The target is the competence protein CoiA-like protein, possibly a single domain of it.

Target sequence: MAVAERERFYECEVKRRRVRATGGYEPFWKVKTIAEALEDNDTEFRCKSCGGAVKLFKRRSEDGPATHIEHKLKSDSEYCAEGLYFLKATDGRQPRPSSSPVH

Starting binder: SENELAIKALDKVDALVEKLADSPDMAYMIHYEYLDIFKDLIDAEIAENPNLTADEVVELIRADIEAIVEEYKERKRN

Folding the sequences together gives this model.
């Protein structure tokens, strides 16, 4: 059985802003599927599990890969619970937040 | 930080691939197939000199990126 060679996950956090009663904006992170985030035209993303930077792969054809996200940093793929190399590891490593989270 | 440099360099590699590819669909498939290789190229340059700017990292690997894109184009012609 072939092991998947590509990191793929489908939920993210998107940064949203809301107007304070006193004026100005206050940011917050909201969990969405990547499909919902694209539909809502969200533009700021991070991994919901580790907070790390992610790259978006939006499906372009029926026979291409499904819309998904991957970590931008290899270290996040190694230590995030959703990371490809974390999931493949056999050394008993513990999952951890990104050392360079998106704010 | 080195992680912030790596992220910036990867975004610039993405932009370079979009300029070199024949179409957005080609760029997408190159990004998908080669993402780990692009990360490895970037990480190797930062390991050699962590004081590089993101532009300098990309310049050091530009020939490798161009070769990857050209090799992809050759595969699709045949």
């Amino acid at each position: 059985m072939a092991v998947a060679e590509r990191e793929r996950f489908y939920e993210c956090e998107v940064k949203r802003r809301r107007v304070r009663a006193t004026g100005g904006y206050e940011p917050f992170w909201k969990v969405k599927t990547i499909a919902e985030a694209l539909e809502d035209n969200d533009t700021e993303f991070r991994c919901k599990s580790c907070g790390g930077a992610v790259k978006l792969f939006k499906r372009r054809s029926e026979d291409g890969p499904a819309t998904h996200i991957e970590h931008k940093l290899k270290s996040d793929s190694e230590y995030c619970a959703e990371g490809l190399y974390f999931l493949k590891a056999t050394d008993g490593r513990q999952p951890r937040p990104s050392s360079s989270p998106v704010h | 930080s080195e992680n912030e440099l790596a992220i910036k360099a990867l975004d610039k590699v993405d932009a370079l691939v979009e300029k070199l590819a024949d179409s957005p669909d080609m760029a997408y498939m190159i990004h998908y197939e080669y993402l780990d290789i692009f990360k490895d190229l970037i990480d190797a340059e930062i390991a050699e000199n962590p004081n590089l700017t993101a532009d300098e990292v990309v310049e050091l690997i530009r020939a490798d990126i161009e070769a990857i894109v050209e090799e992809y184009k050759e595969r699709k012609r045949n």

Every structure and every statement about binding here comes from computation, not experiment.

What does Asn3Asp do in the binder's first helix, where Asn3 rests on target Leu73 and Ser100 and hydrogen-bonds to Ser99 and Ser100? Predicted affinity rises, and this design becomes the parent, the best so far and the base for further swaps. Asp3 keeps those contacts except the bond to Ser99, so they do not explain the gain.

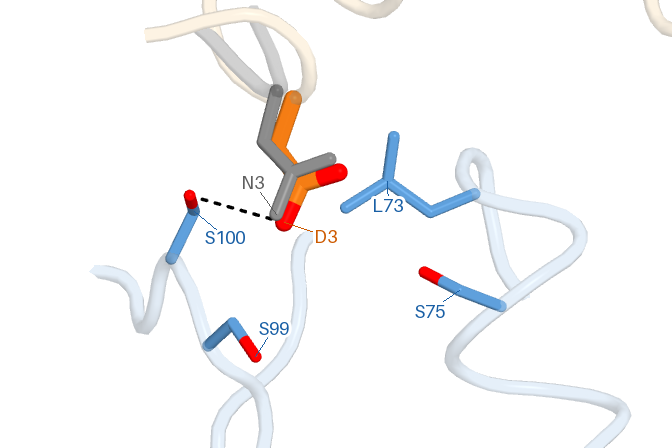
Asn3Asp beside target Leu73, Ser99 and Ser100, with the old side chain gray, the new one orange and target residues blue. Throughout, dashed lines are the polar contacts of just the one model drawn; the text follows the consensus of the predictions, so the two can differ.

What if Asp3Gln changes that position again, while Lys39Asp replaces a second-helix lysine that lies against target Lys72 and bonds to the His71 backbone? Computed binding goes down sharply, and the parent stays. The binder has no reliable placement. Aspartate may be too short to stand in for Lys39, though either swap could be responsible.

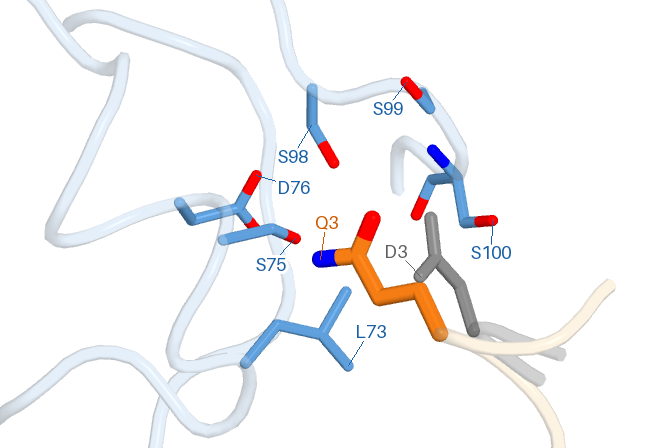
Asp3Gln, overlaid on the parent's pose, near target Leu73, Ser99 and Ser100.

How does Asp36Tyr fare in the second helix, where Asp36 hydrogen-bonds to target Tyr85? Predicted affinity is lower, so the swap is dropped. The tyrosine meets target Arg6, Glu70 and Leu84 and bonds to Glu70 and the Glu7 backbone. Losing the Tyr85 bond, and binder Leu35's contact with target Lys55, may outweigh these additions in this parent.

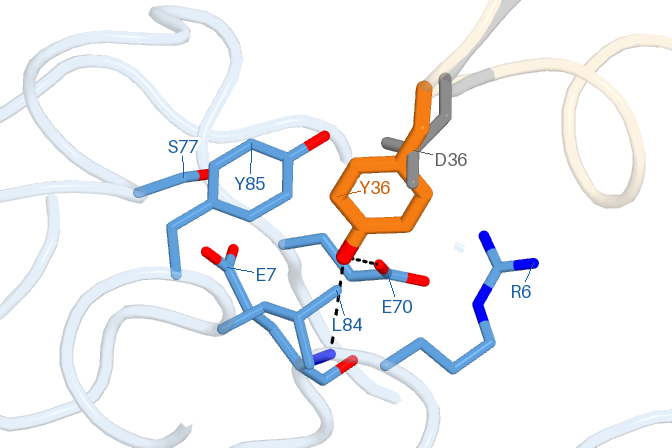
Asp36Tyr among target Arg6, Glu7, Glu70, Leu84 and Tyr85.

What about Leu10Thr with Tyr32Asp? Binder Leu10 leans on target Lys72, while Tyr32 nestles among target Arg6, Phe57, Pro65 and His68, with hydrogen bonds to Arg6 and Arg8. Predicted affinity falls steeply, and the pair is discarded. No dependable pose emerges, plausibly because both swaps remove nonpolar bulk from the interface.

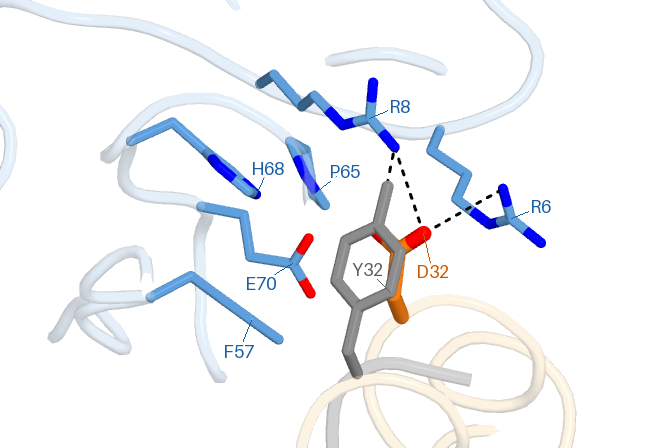
Tyr32Asp with target Arg6, Arg8, Phe57, Pro65 and His68.

What follows from Glu4Pro and Tyr28Leu? Binder Glu4 has no lasting target contact, whereas Tyr28 covers target Phe57, Lys58, Arg60 and Pro65 and bonds to the Lys58 backbone. Computed binding goes far down, leaving the parent in place. The pose is uncertain. Proline may disturb the first helix, and leucine cannot supply tyrosine's hydroxyl.

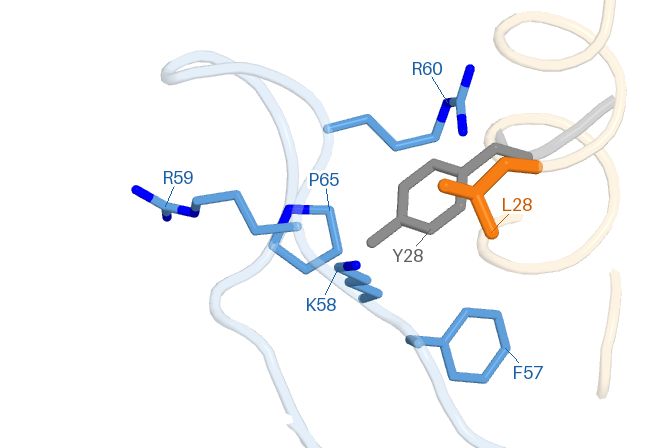
Tyr28Leu, overlaid on the parent's pose, near target Phe57, Lys58, Arg60 and Pro65.

Suppose Ser1Lys replaces a residue that just grazes target Ser100, and Asp36Glu lengthens the partner of target Tyr85: what then? Predicted affinity falls, and neither swap is kept. Lys1 makes no stable contact. Glu36 retains the Tyr85 bond but comes close to target Glu70, so repulsion between the acids is a likely cost.

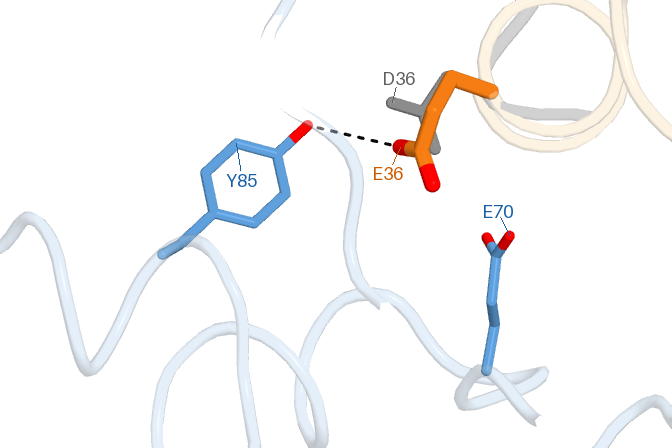
Asp36Glu with target Glu70 and Tyr85.

What happens with Asp14Trp and Asp25Glu, where the aspartates form salt bridges to target Lys55 and Arg60, respectively? Predicted affinity is much lower, and the parent stands. Trp14 lies against target Lys55 and Phe57, and Glu25 against Arg60, but both bridges are gone. Packing appears to be a poor substitute for those charge pairs.

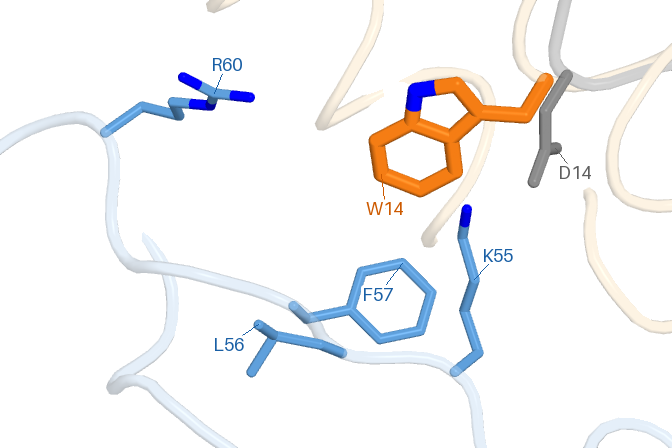
Asp14Trp near target Lys55 and Phe57.

How does the binder respond to Leu10Asn, at its contact with target Lys72, plus Tyr28Asp, over the target's Phe57 to Pro65 stretch? Computed binding goes down a long way, and both are set aside. Asn10 hardly reaches Lys72. Asp28 forms a salt bridge with Arg60 but gives up Phe57, Lys58 and Pro65, suggesting that the bridge cannot repay the lost packing.

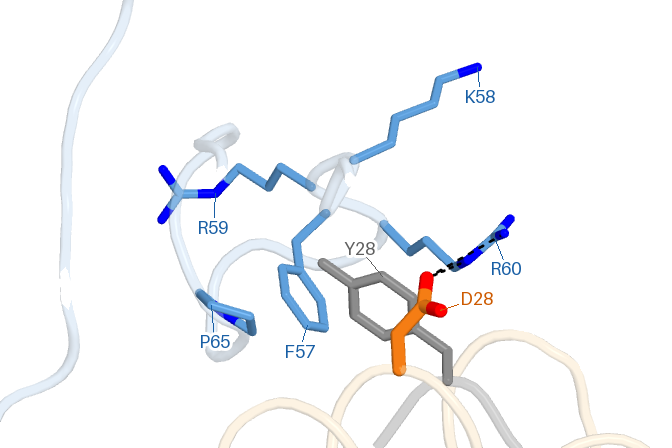
Tyr28Asp with target Phe57, Lys58, Arg60 and Pro65.

What does Leu35Phe do in the second helix, where the leucine sits against target Lys55, Phe57 and Glu70? Predicted affinity is about the same, so the parent is retained. The ring keeps these neighbours and also reaches target Lys72. The site seems to accept either hydrophobic residue.

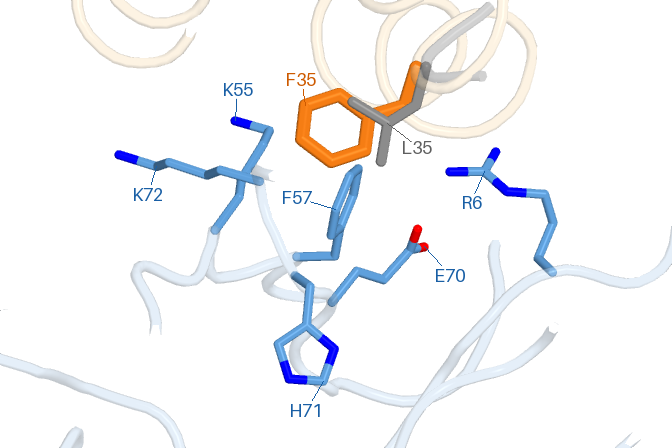
Leu35Phe among target Lys55, Phe57, Glu70 and Lys72.

And if Leu35Gln puts a polar group there, while Asp40Glu extends the acid paired with target Lys74? Predicted affinity is lower, and the swaps go no further. Glu40 preserves the salt bridge, but Gln35 loses touch with target Phe57, making that missing hydrophobic contact the likelier cause.

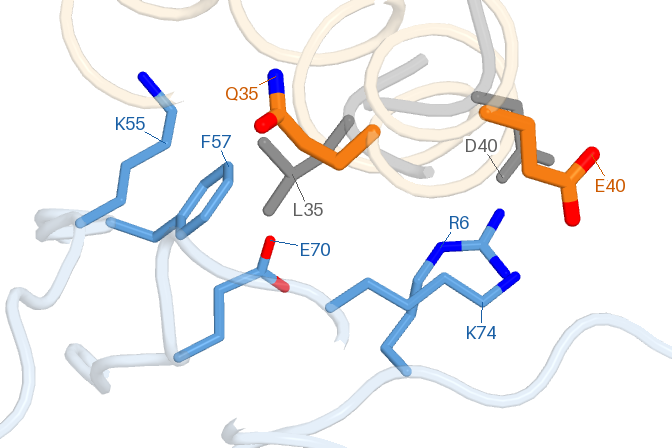
Leu35Gln and Asp40Glu with target Lys55, Phe57, Glu70 and Lys74.

What comes of Leu35Arg and Asp40Leu, at the same leucine and the same Lys74 partner? Computed binding goes down heavily, so the parent remains. Arg35 pairs with target Glu70 but brings positive charge close to target Lys55, and Leu40 abandons the salt bridge. Both effects may contribute, despite new bridges elsewhere.

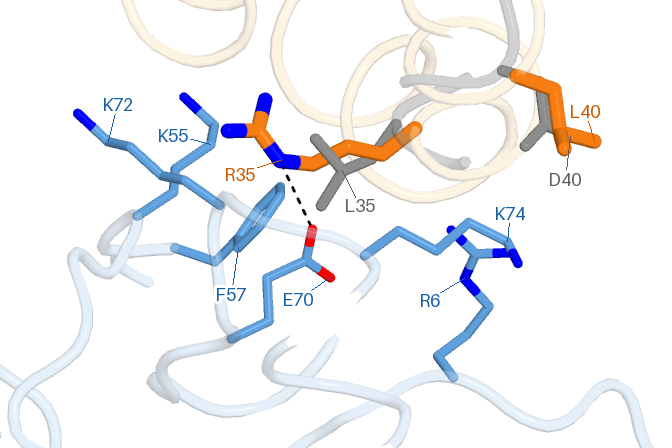
Leu35Arg and Asp40Leu with target Lys55, Phe57, Glu70 and Lys74.

How does Tyr32Asp, replacing the ring between target Arg6 and Phe57, do alongside Asp40Tyr, replacing the acid at target Lys74? Predicted affinity falls, and this pair is also dropped. Asp32 makes salt bridges with target Arg6 and Arg8 and bonds to His68, yet loses Phe57. Tyr40 only brushes Lys74. The new charge pairs apparently do not cover these losses.

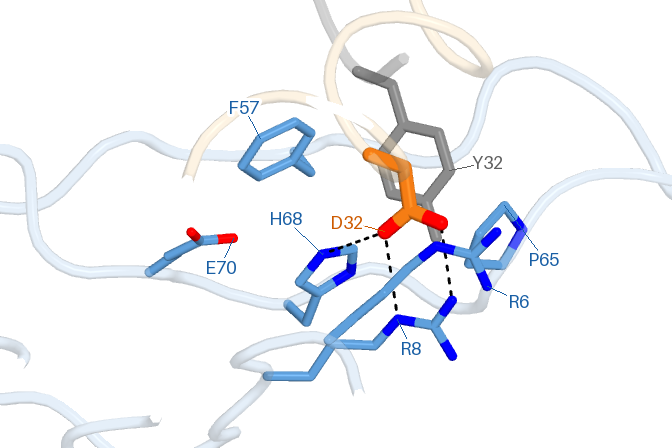
Tyr32Asp near target Arg6, Arg8, Phe57 and His68.

What if His31Met, at a second-helix residue skimming target Lys55 and Phe57, accompanies Leu35Phe, whose leucine rests on those residues and Glu70? Computed binding goes up, and this becomes the parent. Phe35 again reaches target Lys72, while Met31 makes only light contact. Since Leu35Phe alone changed little, the gain probably involves Met31 or the combination, though methionine's contacts do not show how.

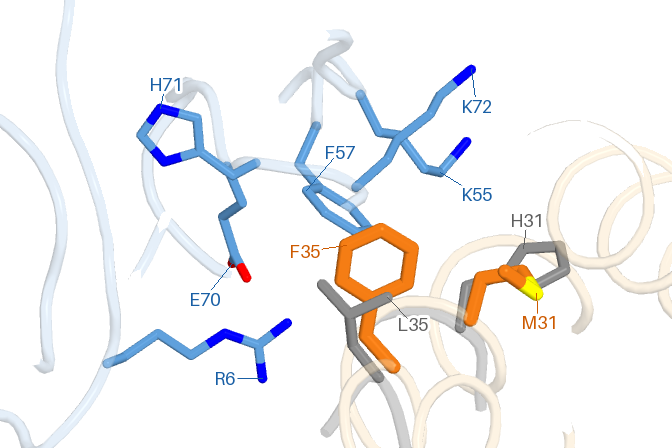
Leu35Phe and His31Met with target Lys55, Phe57, Glu70 and Lys72.

What is the effect of Tyr32Lys alone, given that the tyrosine fits among target Arg6, Phe57, Pro65 and His68? Predicted affinity is far lower, and Tyr32 stays. The model cannot settle on a pose. Lysine removes the ring and would put positive charge near target Arg6 and Arg8, both plausible penalties.

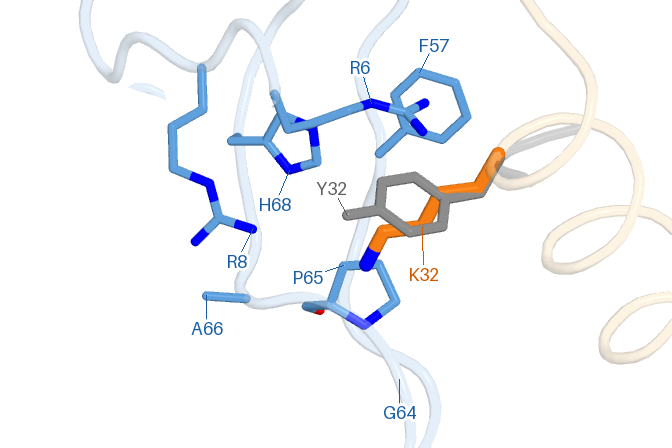
Tyr32Lys, overlaid on the parent's pose, near target Arg6, Arg8, Phe57 and His68.

How about Tyr32Ile at that site, with Asp25Tyr replacing the acid bridged to target Arg60? Predicted affinity falls drastically, and the parent holds. Again there is no trustworthy pose. A branched side chain may not fill the space of a flat ring, but the loss of Asp25's charge could matter too.

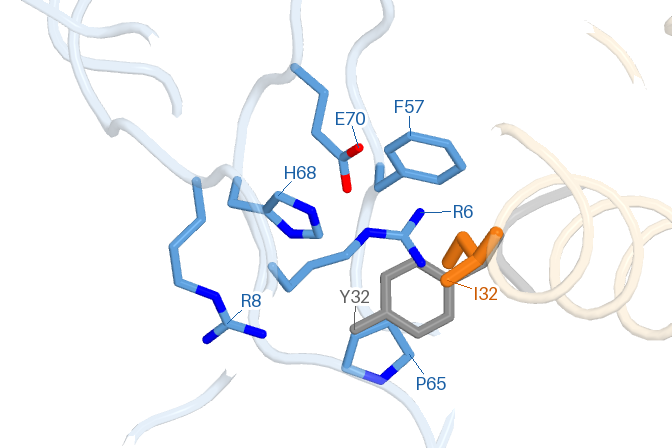
Tyr32Ile, overlaid on the parent's pose, near target Arg6, Phe57, Pro65 and His68.

What results from Asp25Glu, at the partner of target Arg60, and Phe35Leu, at the ring touching target Lys55, Phe57, Glu70 and Lys72? Computed binding goes down, so neither is adopted. Glu25 trades Arg60 for a hydrogen bond to target Ser61, and Leu35 keeps only Phe57 and Glu70. Leucine and phenylalanine were comparable earlier, which points tentatively to the lost salt bridge.

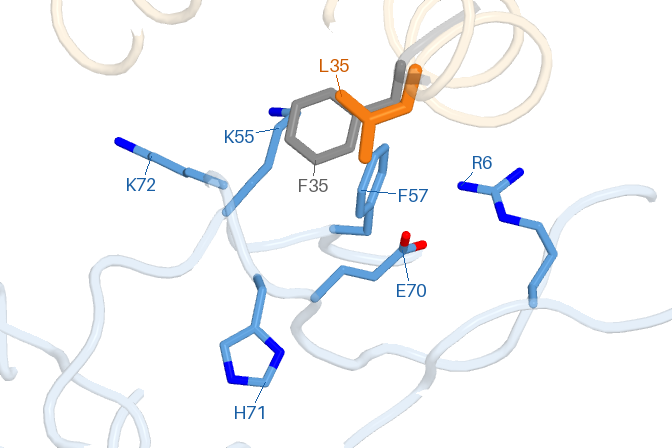
Phe35Leu among target Lys55, Phe57, Glu70 and Lys72.

What do Pro24Asp and Met31Glu bring, when Pro24 scarcely meets target Arg60 and Met31 scarcely meets target Lys55 and Phe57? Predicted affinity is higher, and both pass into a new parent. Asp24 remains at the fringe, while Glu31 forms a salt bridge with Lys55. That bridge is the likeliest explanation, although the swaps were not tested separately.

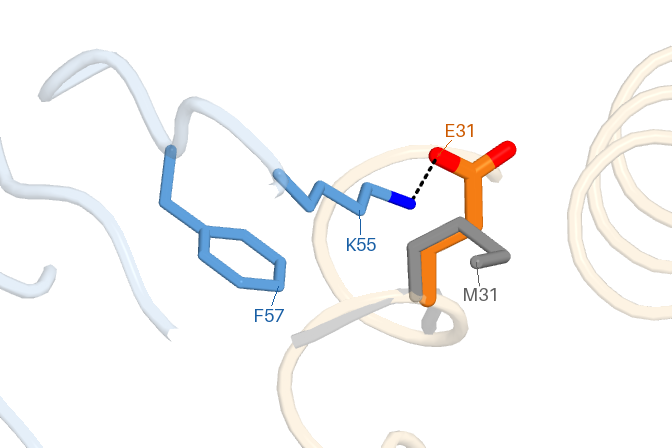
Met31Glu beside target Lys55 and Phe57.

What happens when Tyr28Met replaces the ring on target Phe57, Lys58 and Arg60, and Asp36Tyr replaces the acid bonded to target Tyr85? Predicted affinity rises, and both are carried forward. Met28 keeps Phe57 and Arg60, while binder Met29 now settles against target Gly64 and Pro65. Tyr36 contacts target Arg6 and Leu84 and bonds to Glu70 and the Glu7 backbone. Asp36Tyr alone was unfavorable in an earlier parent, so any benefit from it seems to depend on the other swaps.

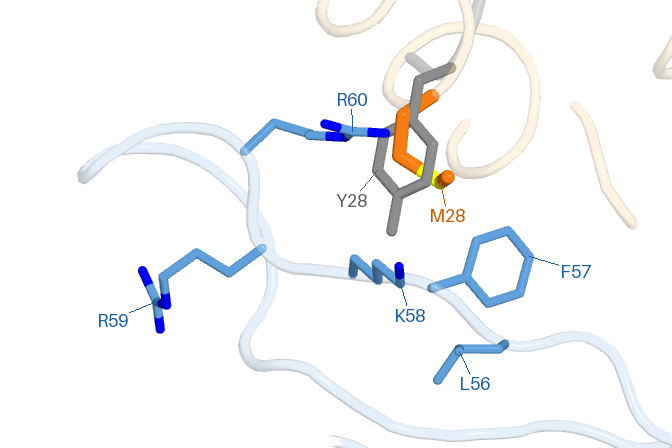
Tyr28Met near target Phe57, Lys58 and Arg60.

This design is the best overall, with a confidently modelled interface and much higher predicted affinity than the start. It carries Asn3Asp, Pro24Asp, Tyr28Met, Met31Glu, Leu35Phe and Asp36Tyr.

Final binder: SEDELAIKALDKVDALVEKLADSDDMAMMIEYEYFYIFKDLIDAEIAENPNLTADEVVELIRADIEAIVEEYKERKRN

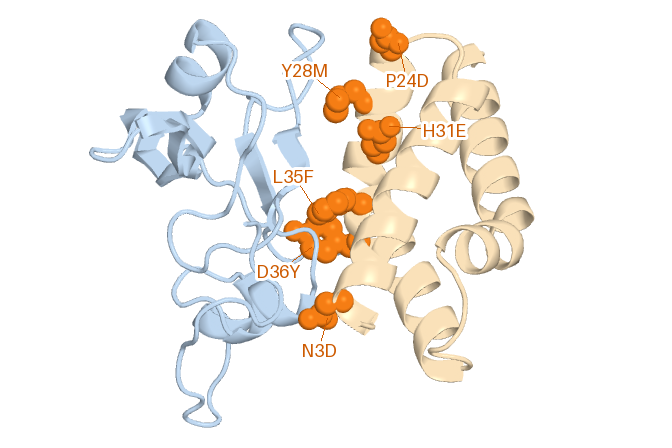
The final complex, with the target pale blue, the binder pale orange and side chains that differ from the start as orange spheres.

For this target, the predictions favor a binder with hydrophobic side chains around target Phe57 and acids facing nearby basic residues. The clearest preference is for binder Tyr32, as every design replacing it has lower computed binding. Position 35 suits leucine or phenylalanine, and position 28 suits tyrosine or, alongside Tyr36 in the final design, methionine. Binder Asp14 and Glu31 pair with target Lys55, Asp11 pairs with Lys72, and Asp25 sits at Arg60. Asp3 is favored beside target Leu73 and Ser100, while binder Ile7, Leu10 and Lys39 line target Lys72.

The predictions argue against positive charge at binder positions 32 and 35, glutamate at 25 or 36, and small polar residues at 10, 28 or 32. Most of these warnings come from paired swaps and are therefore tentative, but they suggest adding charge pairs at the edge of the hydrophobic patch while keeping its packing intact.